# Shaping a minibinder against a RadC family protein

Target, a RadC family protein from Gammaproteobacteria or possibly one domain of it: MHKQITSDKSAEFNSERELLDKAYLLIQSRFKQGEGFTEPSMVKEFVQGSYQQCSTEVAGLLLLDSQHRLIDNVEFEEGEELAASMVYREVLKVNAAAVIVSYFSPSKELNHSDKEHELSTLKSALNLIDVSLLDCMLVTDEVVSLAERGLL

Starting binder, 83 residues: SNFMLKQMKSVIKFLEYLIKKTSERIEELMKSKKDEEEEEEIKEYEELLKLLKSMKRQFKELIVKREEEEEEEEEEEEEDYNQ

Co-folded model of the target and the binder:
Amino acid sequence: MHKQITSDKSAEFNSERELLDKAYLLIQSRFKQGEGFTEPSMVKEFVQGSYQQCSTEVAGLLLLDSQHRLIDNVEFEEGEELAASMVYREVLKVNAAAVIVSYFSPSKELNHSDKEHELSTLKSALNLIDVSLLDCMLVTDEVVSLAERGLL
Amino acid sequence: SNFMLKQMKSVIKFLEYLIKKTSERIEELMKSKKDEEEEEEIKEYEELLKLLKSMKRQFKELIVKREEEEEEEEEEEEEDYNQ
């Protein structure tokens, strides 16, 4: 009798997914309020992991202290646009000194030109209260840093 | 499939970083004069270090297993084709 390989791989996949989910939760808890992001690649991996369970377009905000330690991370249900008033509210709640913005798209249709005006406006608004917009990450099946590309 | 493998490799990098930082914290705490609070903190970090190393080992084993399964599938397909 020919064995159903698909059934066995589905069970392994679910077990591996559960282990990955536990690892990402542990990683997130250790970075929240305790660890600093010492390398840009750590931020890329962190935001990519944060969106691994998302199936819709999501915007996210990493709230950092003056030593770039993670205070909190917030996801926004409103989709692709992140209004300055929404970011101000989160920044003031925790007295953040810096933020990193991310946009996730499962359709892989995400590029800098669509976000340019929004990010420019947000950066200017945050500067008024001495908060740094350090980077914007565009997340699809890979992570693109706009700061590394000189576009922020 | 390739996405899961990339995630496992990425998680290993984070676990290695956390293992390093946890080990450094333990060494730092052991260099100071120990009181009851510092001994408890060391114990907590030692338990965390065990967890991190165990998870890293589990991911390394899963990566090896996936790579071995891919090789077996390629060999089976080649044998069927060459019958």

The site was mostly helical. A largely hydrophobic stretch of the target, including L19, L20, A23, Y24, L26, I27 and F31, lay beside M42 and F46, with charged residues such as E16, R17, R30 and E45 around it. The binder met this surface with two helices.

All structures and binding effects here were computed, and none was measured. Each variant was built on the running best and compared with it.

## 1. L18->H/M55->Y

Binder L18, in helix 1, lay against target I27 and R30, while M55, in helix 2, touched target K22 and A23. The variant was predicted to bind more tightly and became the running best.

H18 met target R30 and F31, and Y55 extended its position's reach to L19 and L26. The broad tyrosine ring plausibly covered more hydrophobic surface, though either mutation could have supplied the gain.

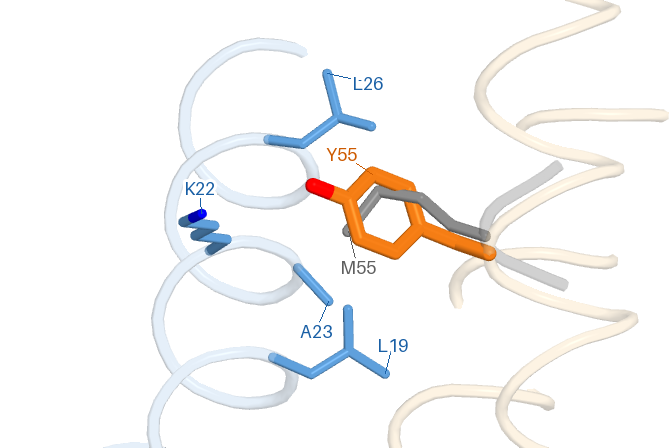
M55->Y beside target L19, K22, A23 and L26, with the old side chain gray, the new one orange and target residues blue. Each close-up shows one of several predicted models, with close polar atoms joined by dashes; some don't hold up in repeat predictions, and the text doesn't count them.

## 2. Q7->M/M8->V

In helix 1, Q7 hydrogen-bonded to target R17 and touched L20, and M8 rested on target E16 and L20. A large predicted loss followed, and the pair was dropped.

The binder took a different pose, with M7 against target Q52 and V8 only grazing L20. Losing a polar anchor and shortening its neighbor may have unseated the helix.

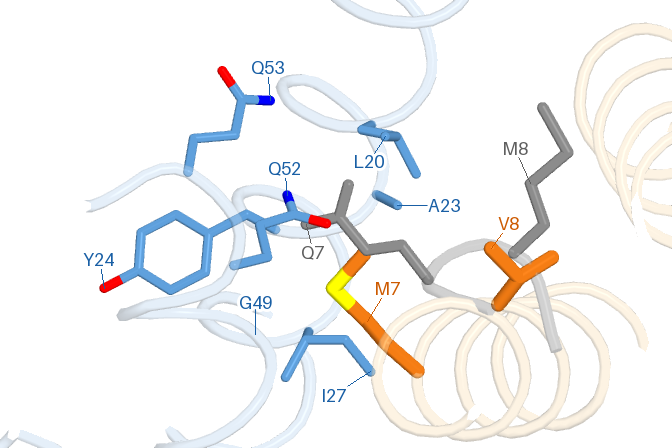
Q7->M/M8->V near target L20, Y24, G49, Q52 and Q53.

## 3. Y17->I/L48->D

Binder Y17 touched target M42, and L48, in helix 2, leaned on target R30. This variant was predicted to bind much more weakly and was discarded.

D48 formed a salt bridge with target R30, but I17 found no stable partner, and binder K13 lost its bridge to target E45. An exposed charge pair probably could not repay the lost packing.

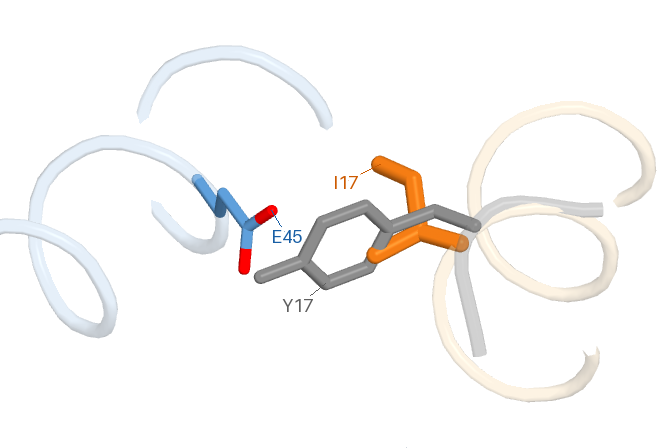
Y17->I near target E45, with the designs superposed.

## 4. V11->A/R66->E

V11, in helix 1, nestled among target L20, Y24 and I27. R66, in helix 2, made a salt bridge with target E16. Predicted binding fell sharply, so neither mutation was kept.

No reliable pose emerged. Alanine removed hydrophobic bulk and glutamate turned an attraction into a likely repulsion, but this variant could not separate the two effects.

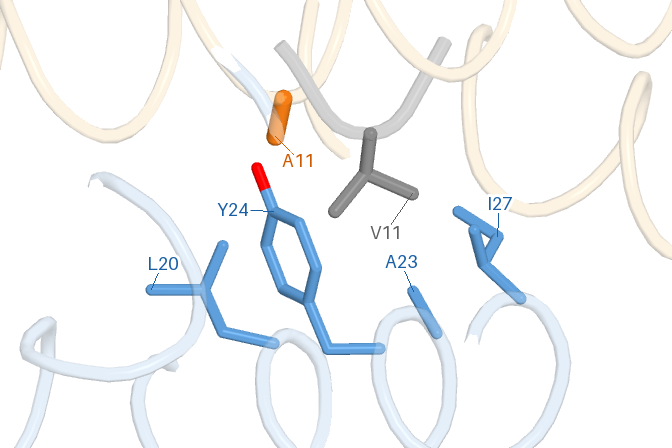
V11->A beside target L20, A23, Y24 and I27.

## 5. R66->L

Binder R66, the partner of target E16, was now changed alone. The result was a large predicted loss, and arginine stayed.

Again the binder could not be placed with confidence. Both an acidic and a neutral replacement had now accompanied large losses, suggesting that the positive charge mattered. Its removal could have been enough to explain variant 4.

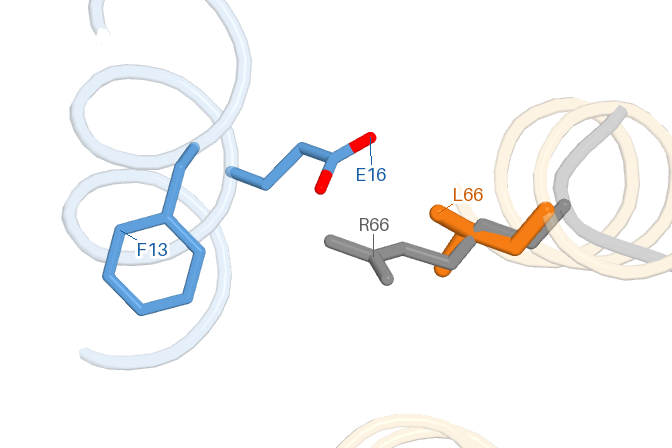
R66->L near target F13 and E16, with the designs superposed.

## 6. M8->Q/L48->F

Binder M8 contacted target E16 and L20, and binder L48 contacted target R30. Much weaker binding was predicted, leaving the running best unchanged.

Q8 hydrogen-bonded to target E16, and F48 spread across L26, I27 and R30. However, the pose shifted, and binder M4 and Q7 both left target L20. The new contacts apparently came at the expense of the fit near the start of helix 1.

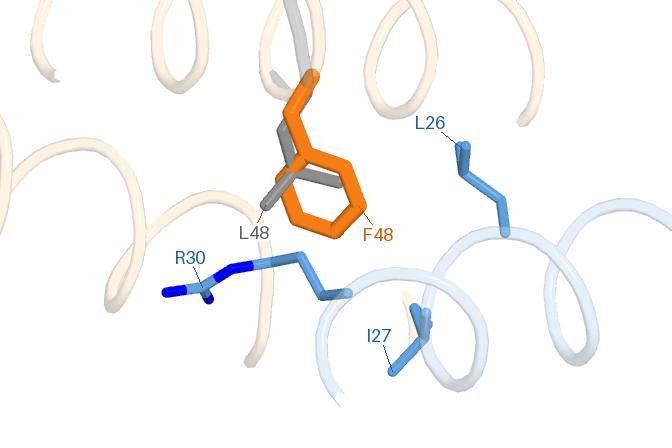
L48->F beside target L26, I27 and R30, with the designs superposed.

## 7. F3->A/Q7->S/V11->A/F59->L

In helix 1, F3 brushed target Q52, Q7 engaged R17 and L20, and V11 touched L20, Y24 and I27. In helix 2, F59 covered target L19, L20 and A23. The prediction was tighter binding, and all four mutations were carried forward.

A3 settled against target Q52. S7 hydrogen-bonded to target Q53 and the backbone of G49, and the backbone at both S7 and A11 bonded to target Y24. L59 retained only target L19.

All four side chains had shrunk, perhaps letting helix 1 approach closely enough for its backbone to take part. None could be credited alone, but A11, also present in variant 4, was evidently tolerated in this setting.

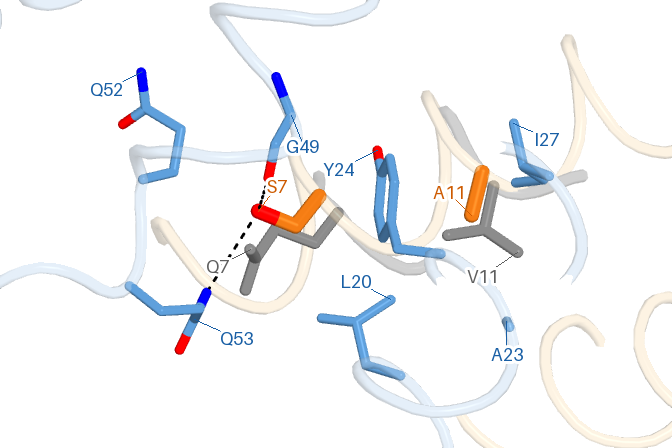
Q7->S and V11->A near target L20, Y24, G49 and Q53.

## 8. A3->S/M4->Q/A11->M/Y45->D

Binder A3 touched target Q52, M4 touched F13, R17 and Q53, and A11 sat against Y24. Binder Y45, in helix 2, grazed target R30. The set was predicted to bind more weakly and was not retained.

Q4 gained hydrogen bonds and M11 reached target L20, A23 and Y24, while S3 and D45 held no steady contacts. The backbone bonds to target Y24 vanished, as did binder contacts with target E45. One reading is that methionine wedged the helix away.

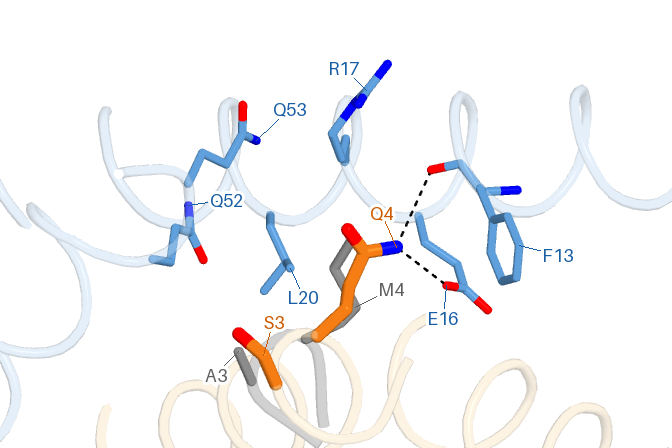
M4->Q and A3->S near target F13, E16, R17, L20, Q52 and Q53.

## 9. H18->I/L59->Y

Binder H18 rested on target R30 and F31, and binder L59 on target L19. This brought a large predicted loss, and the running best stood.

There was no trustworthy pose to inspect. Branched isoleucine may have fitted poorly where a flat ring had lain, or tyrosine may have crowded the interface.

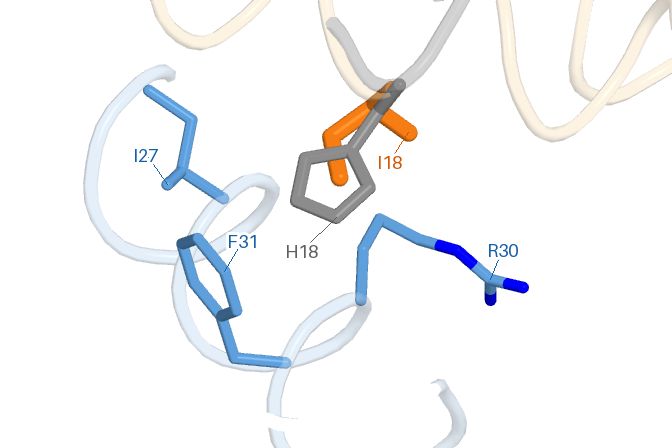
H18->I near target I27, R30 and F31, with the designs superposed.

## 10. E69->D

Binder E69, far along helix 2, sat near the like charge of target E12. Predicted binding was essentially unchanged, and glutamate remained.

The shorter D69 only skimmed target K9. Withdrawing from target E12 brought no clear benefit, so any repulsion had probably been weak.

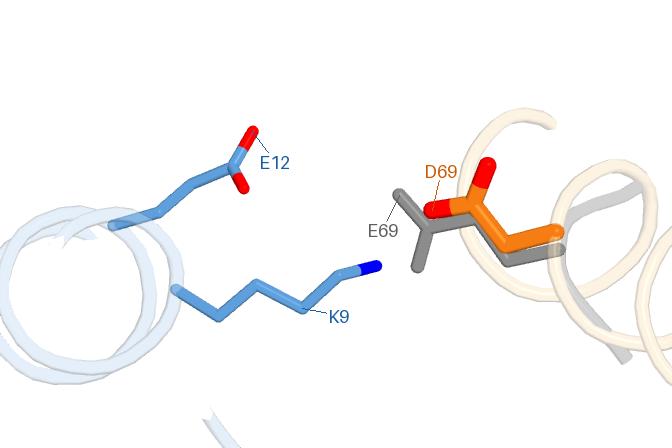
E69->D near target K9 and E12.

## 11. S7->D/F14->Y/L52->F/E69->R

Binder S7 hydrogen-bonded to target Y24, G49 and Q53, and F14 lay among target I27, F31, M42, E45 and F46. In helix 2, L52 touched target L26 and E69 neighbored target E12. The combination was predicted to bind far more weakly and was set aside.

D7 and R69 formed salt bridges with target R17 and E12, and F52 added target R30. Yet the hydrogen bonds at position 7 disappeared, and Y14 touched only target Y24 and I27. A charge at the close approach, or a hydroxyl in the hydrophobic pocket, could have displaced helix 1.

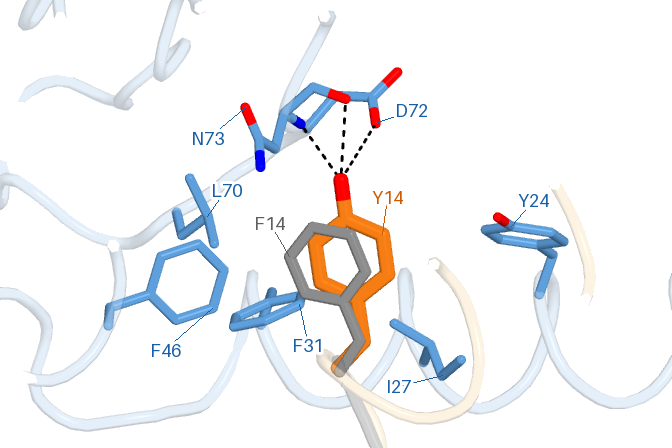
F14->Y near target Y24, I27, F31 and F46, with the designs superposed.

## 12. E69->Q

This mutation removed the charge of binder E69 beside target E12. It made no appreciable predicted difference and was not adopted.

Q69 made only glancing contact with target E12. With both shortening and neutralization tolerated, the position looked peripheral.

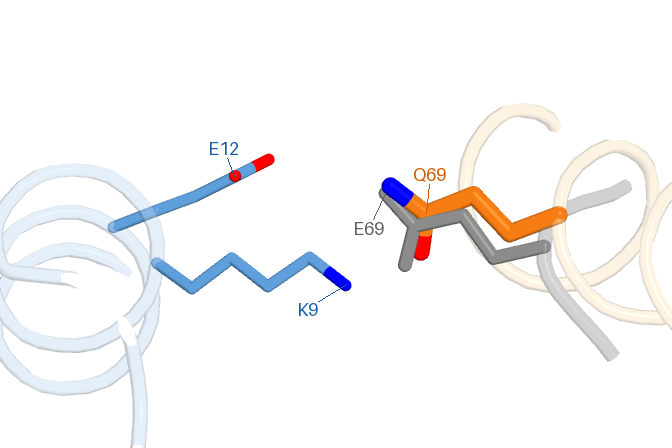
E69->Q near target K9 and E12.

## 13. H18->A

Binder H18, lying against target R30 and F31, was trimmed to a methyl group. Weaker binding was predicted, so histidine was kept.

A18 scarcely reached target R30 and no longer met F31, and binder S10 lost contact with target E45. This single mutation suggested that the ring provided useful packing.

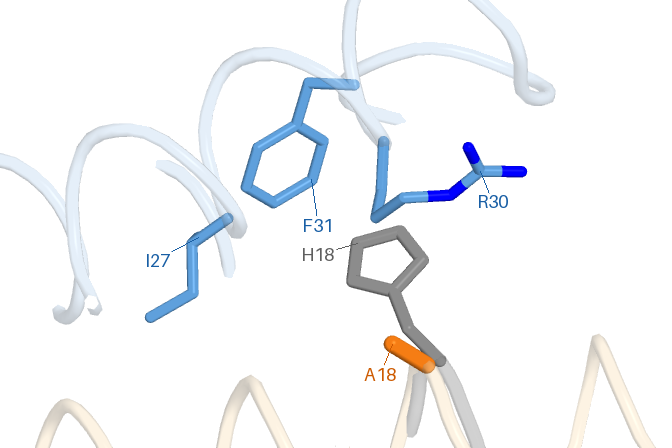
H18->A beside target I27, R30 and F31.

## 14. L62->R

Binder L62, in helix 2, touched target E16 and L19. The mutation gave a predicted gain and joined the running best.

R62 lay along target E16, although binder M8 lost its contacts and S7 its backbone bond to target Y24. Packing therefore did not explain the gain. A second positive charge near target E16, alongside binder R66, was the likelier cause.

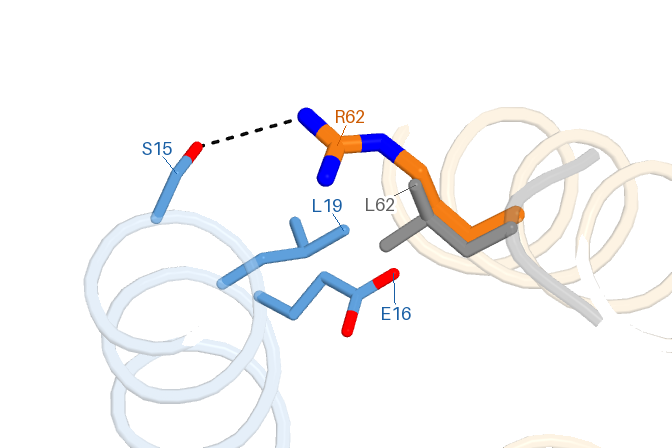
L62->R near target S15, E16 and L19.

## 15. F14->L

Binder F14 occupied the pocket lined by target I27, F31, M42, E45 and F46. With leucine there, the design was predicted to bind more tightly, and it became the running best.

L14 kept all those partners and added target Y24. Binder S7 regained its backbone bond to Y24, while binder K13 and Y17 gained packing against target E45 and F31, respectively. A smaller nonpolar side chain seemed to let the helix seat better, consistent with the poorer fit of tyrosine in variant 11.

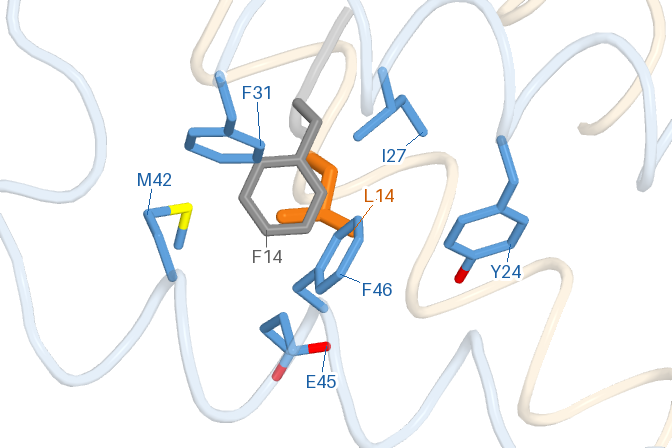
F14->L among target Y24, I27, F31, M42, E45 and F46.

## 16. K6->M/S10->E/K21->Y/R62->D

In the running best, binder K6, K21 and R62 made salt bridges with target D141, E35 and E16, respectively, and S10 hydrogen-bonded to target E45. Predicted binding dropped steeply, and all four mutations were rejected.

No dependable pose was found. The set removed positive charges facing target acids and placed negative ones near E45 and E16. Electrostatic mismatch was the likely cause, though no one mutation could be blamed.

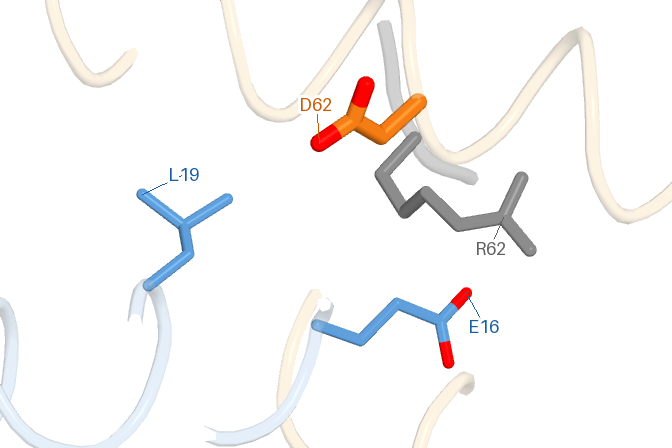
R62->D near target E16 and L19, with the designs superposed.

## 17. L48->W

Binder L48 leaned on target R30. The variant was predicted to bind about as well as the running best, which kept its leucine.

W48 touched target L26 as well as R30. This edge apparently had room for a large ring but offered little reward for it.

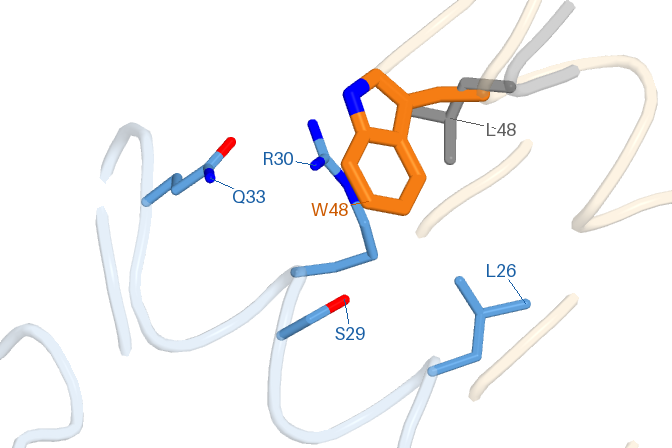
L48->W near target L26, S29, R30 and Q33.

## 18. M4->E

Binder M4, near the start of helix 1, touched target E16, R17 and Q53. The predicted effect was neutral, and methionine stayed.

E4 formed a salt bridge with target R17 but also approached target E16, and binder A3 lost its backbone bond to target Q53. The benefit and the costs may have cancelled.

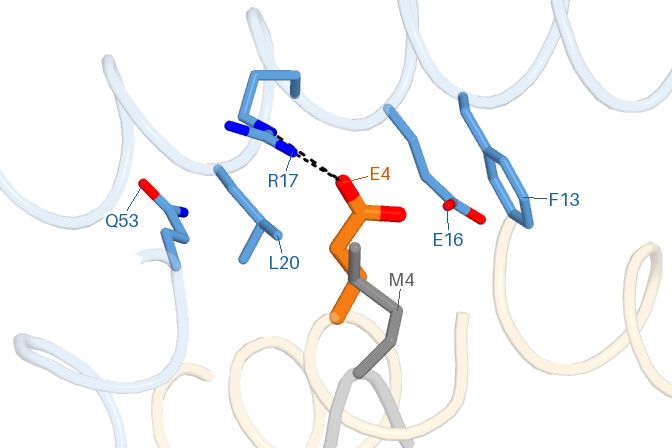
M4->E near target F13, E16, R17, L20 and Q53.

## 19. Q58->K

Binder Q58, in helix 2, lay against target F13 and L19. No clear change in binding was predicted, and the mutation was left out.

K58 retained target L19 but formed no salt bridge. Extra positive charge seemed of little use without an acidic partner.

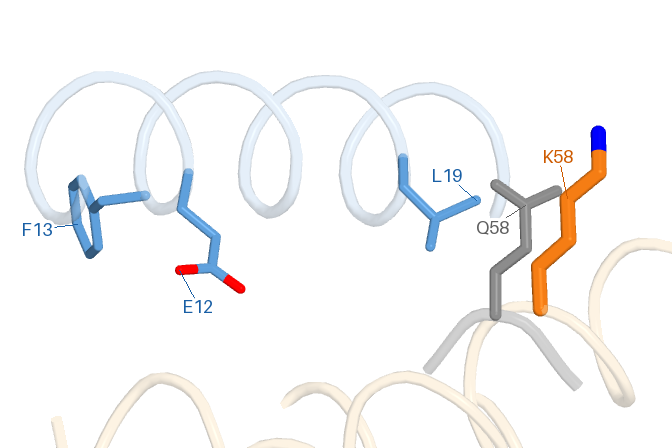
Q58->K near target E12, F13 and L19.

## The final design

Variant 15 was the overall best, predicted to bind far more tightly than the start and with a confidently modelled interface. It carried F3->A/Q7->S/V11->A/F14->L/L18->H/M55->Y/F59->L/L62->R.

Final sequence: SNAMLKSMKSAIKLLEYHIKKTSERIEELMKSKKDEEEEEEIKEYEELLKLLKSYKRQLKERIVKREEEEEEEEEEEEEDYNQ

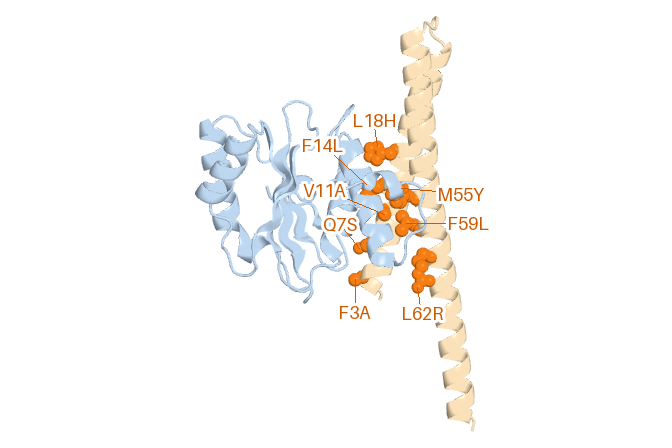
The final complex, with the target pale blue, the binder pale orange and side chains differing from the start as orange spheres.

## What the target wants from a binder

The predictions favored a closely seated helix 1. Small residues at binder positions 7 and 11 accompanied backbone bonds to target Y24, although they were tested only in groups. Leucine at 14 suited the pocket around target I27, F31 and F46 better than phenylalanine, and histidine at 18 served better than alanine against target R30 and F31. Binder Y17 covered target F31 and M42, while Y55 and L59 met the hydrophobic stretch around target L19.

Around this core, the predictions favored positive charges paired with target acids. The evidence was clearest for binder R62 and R66 at target E16. Binder K6, K13 and K21 also paired with target D141, E45 and E35, but were never tested singly. Binder positions 4, 48, 58 and 69 tolerated the single mutations tried.

The predictions argued against removing R66 and, less directly, against bulk or charge at the close approach of helix 1, tyrosine at 14, and acids facing target acids. New salt bridges and wider packing brought no predicted gain when the rest of the interface was disturbed.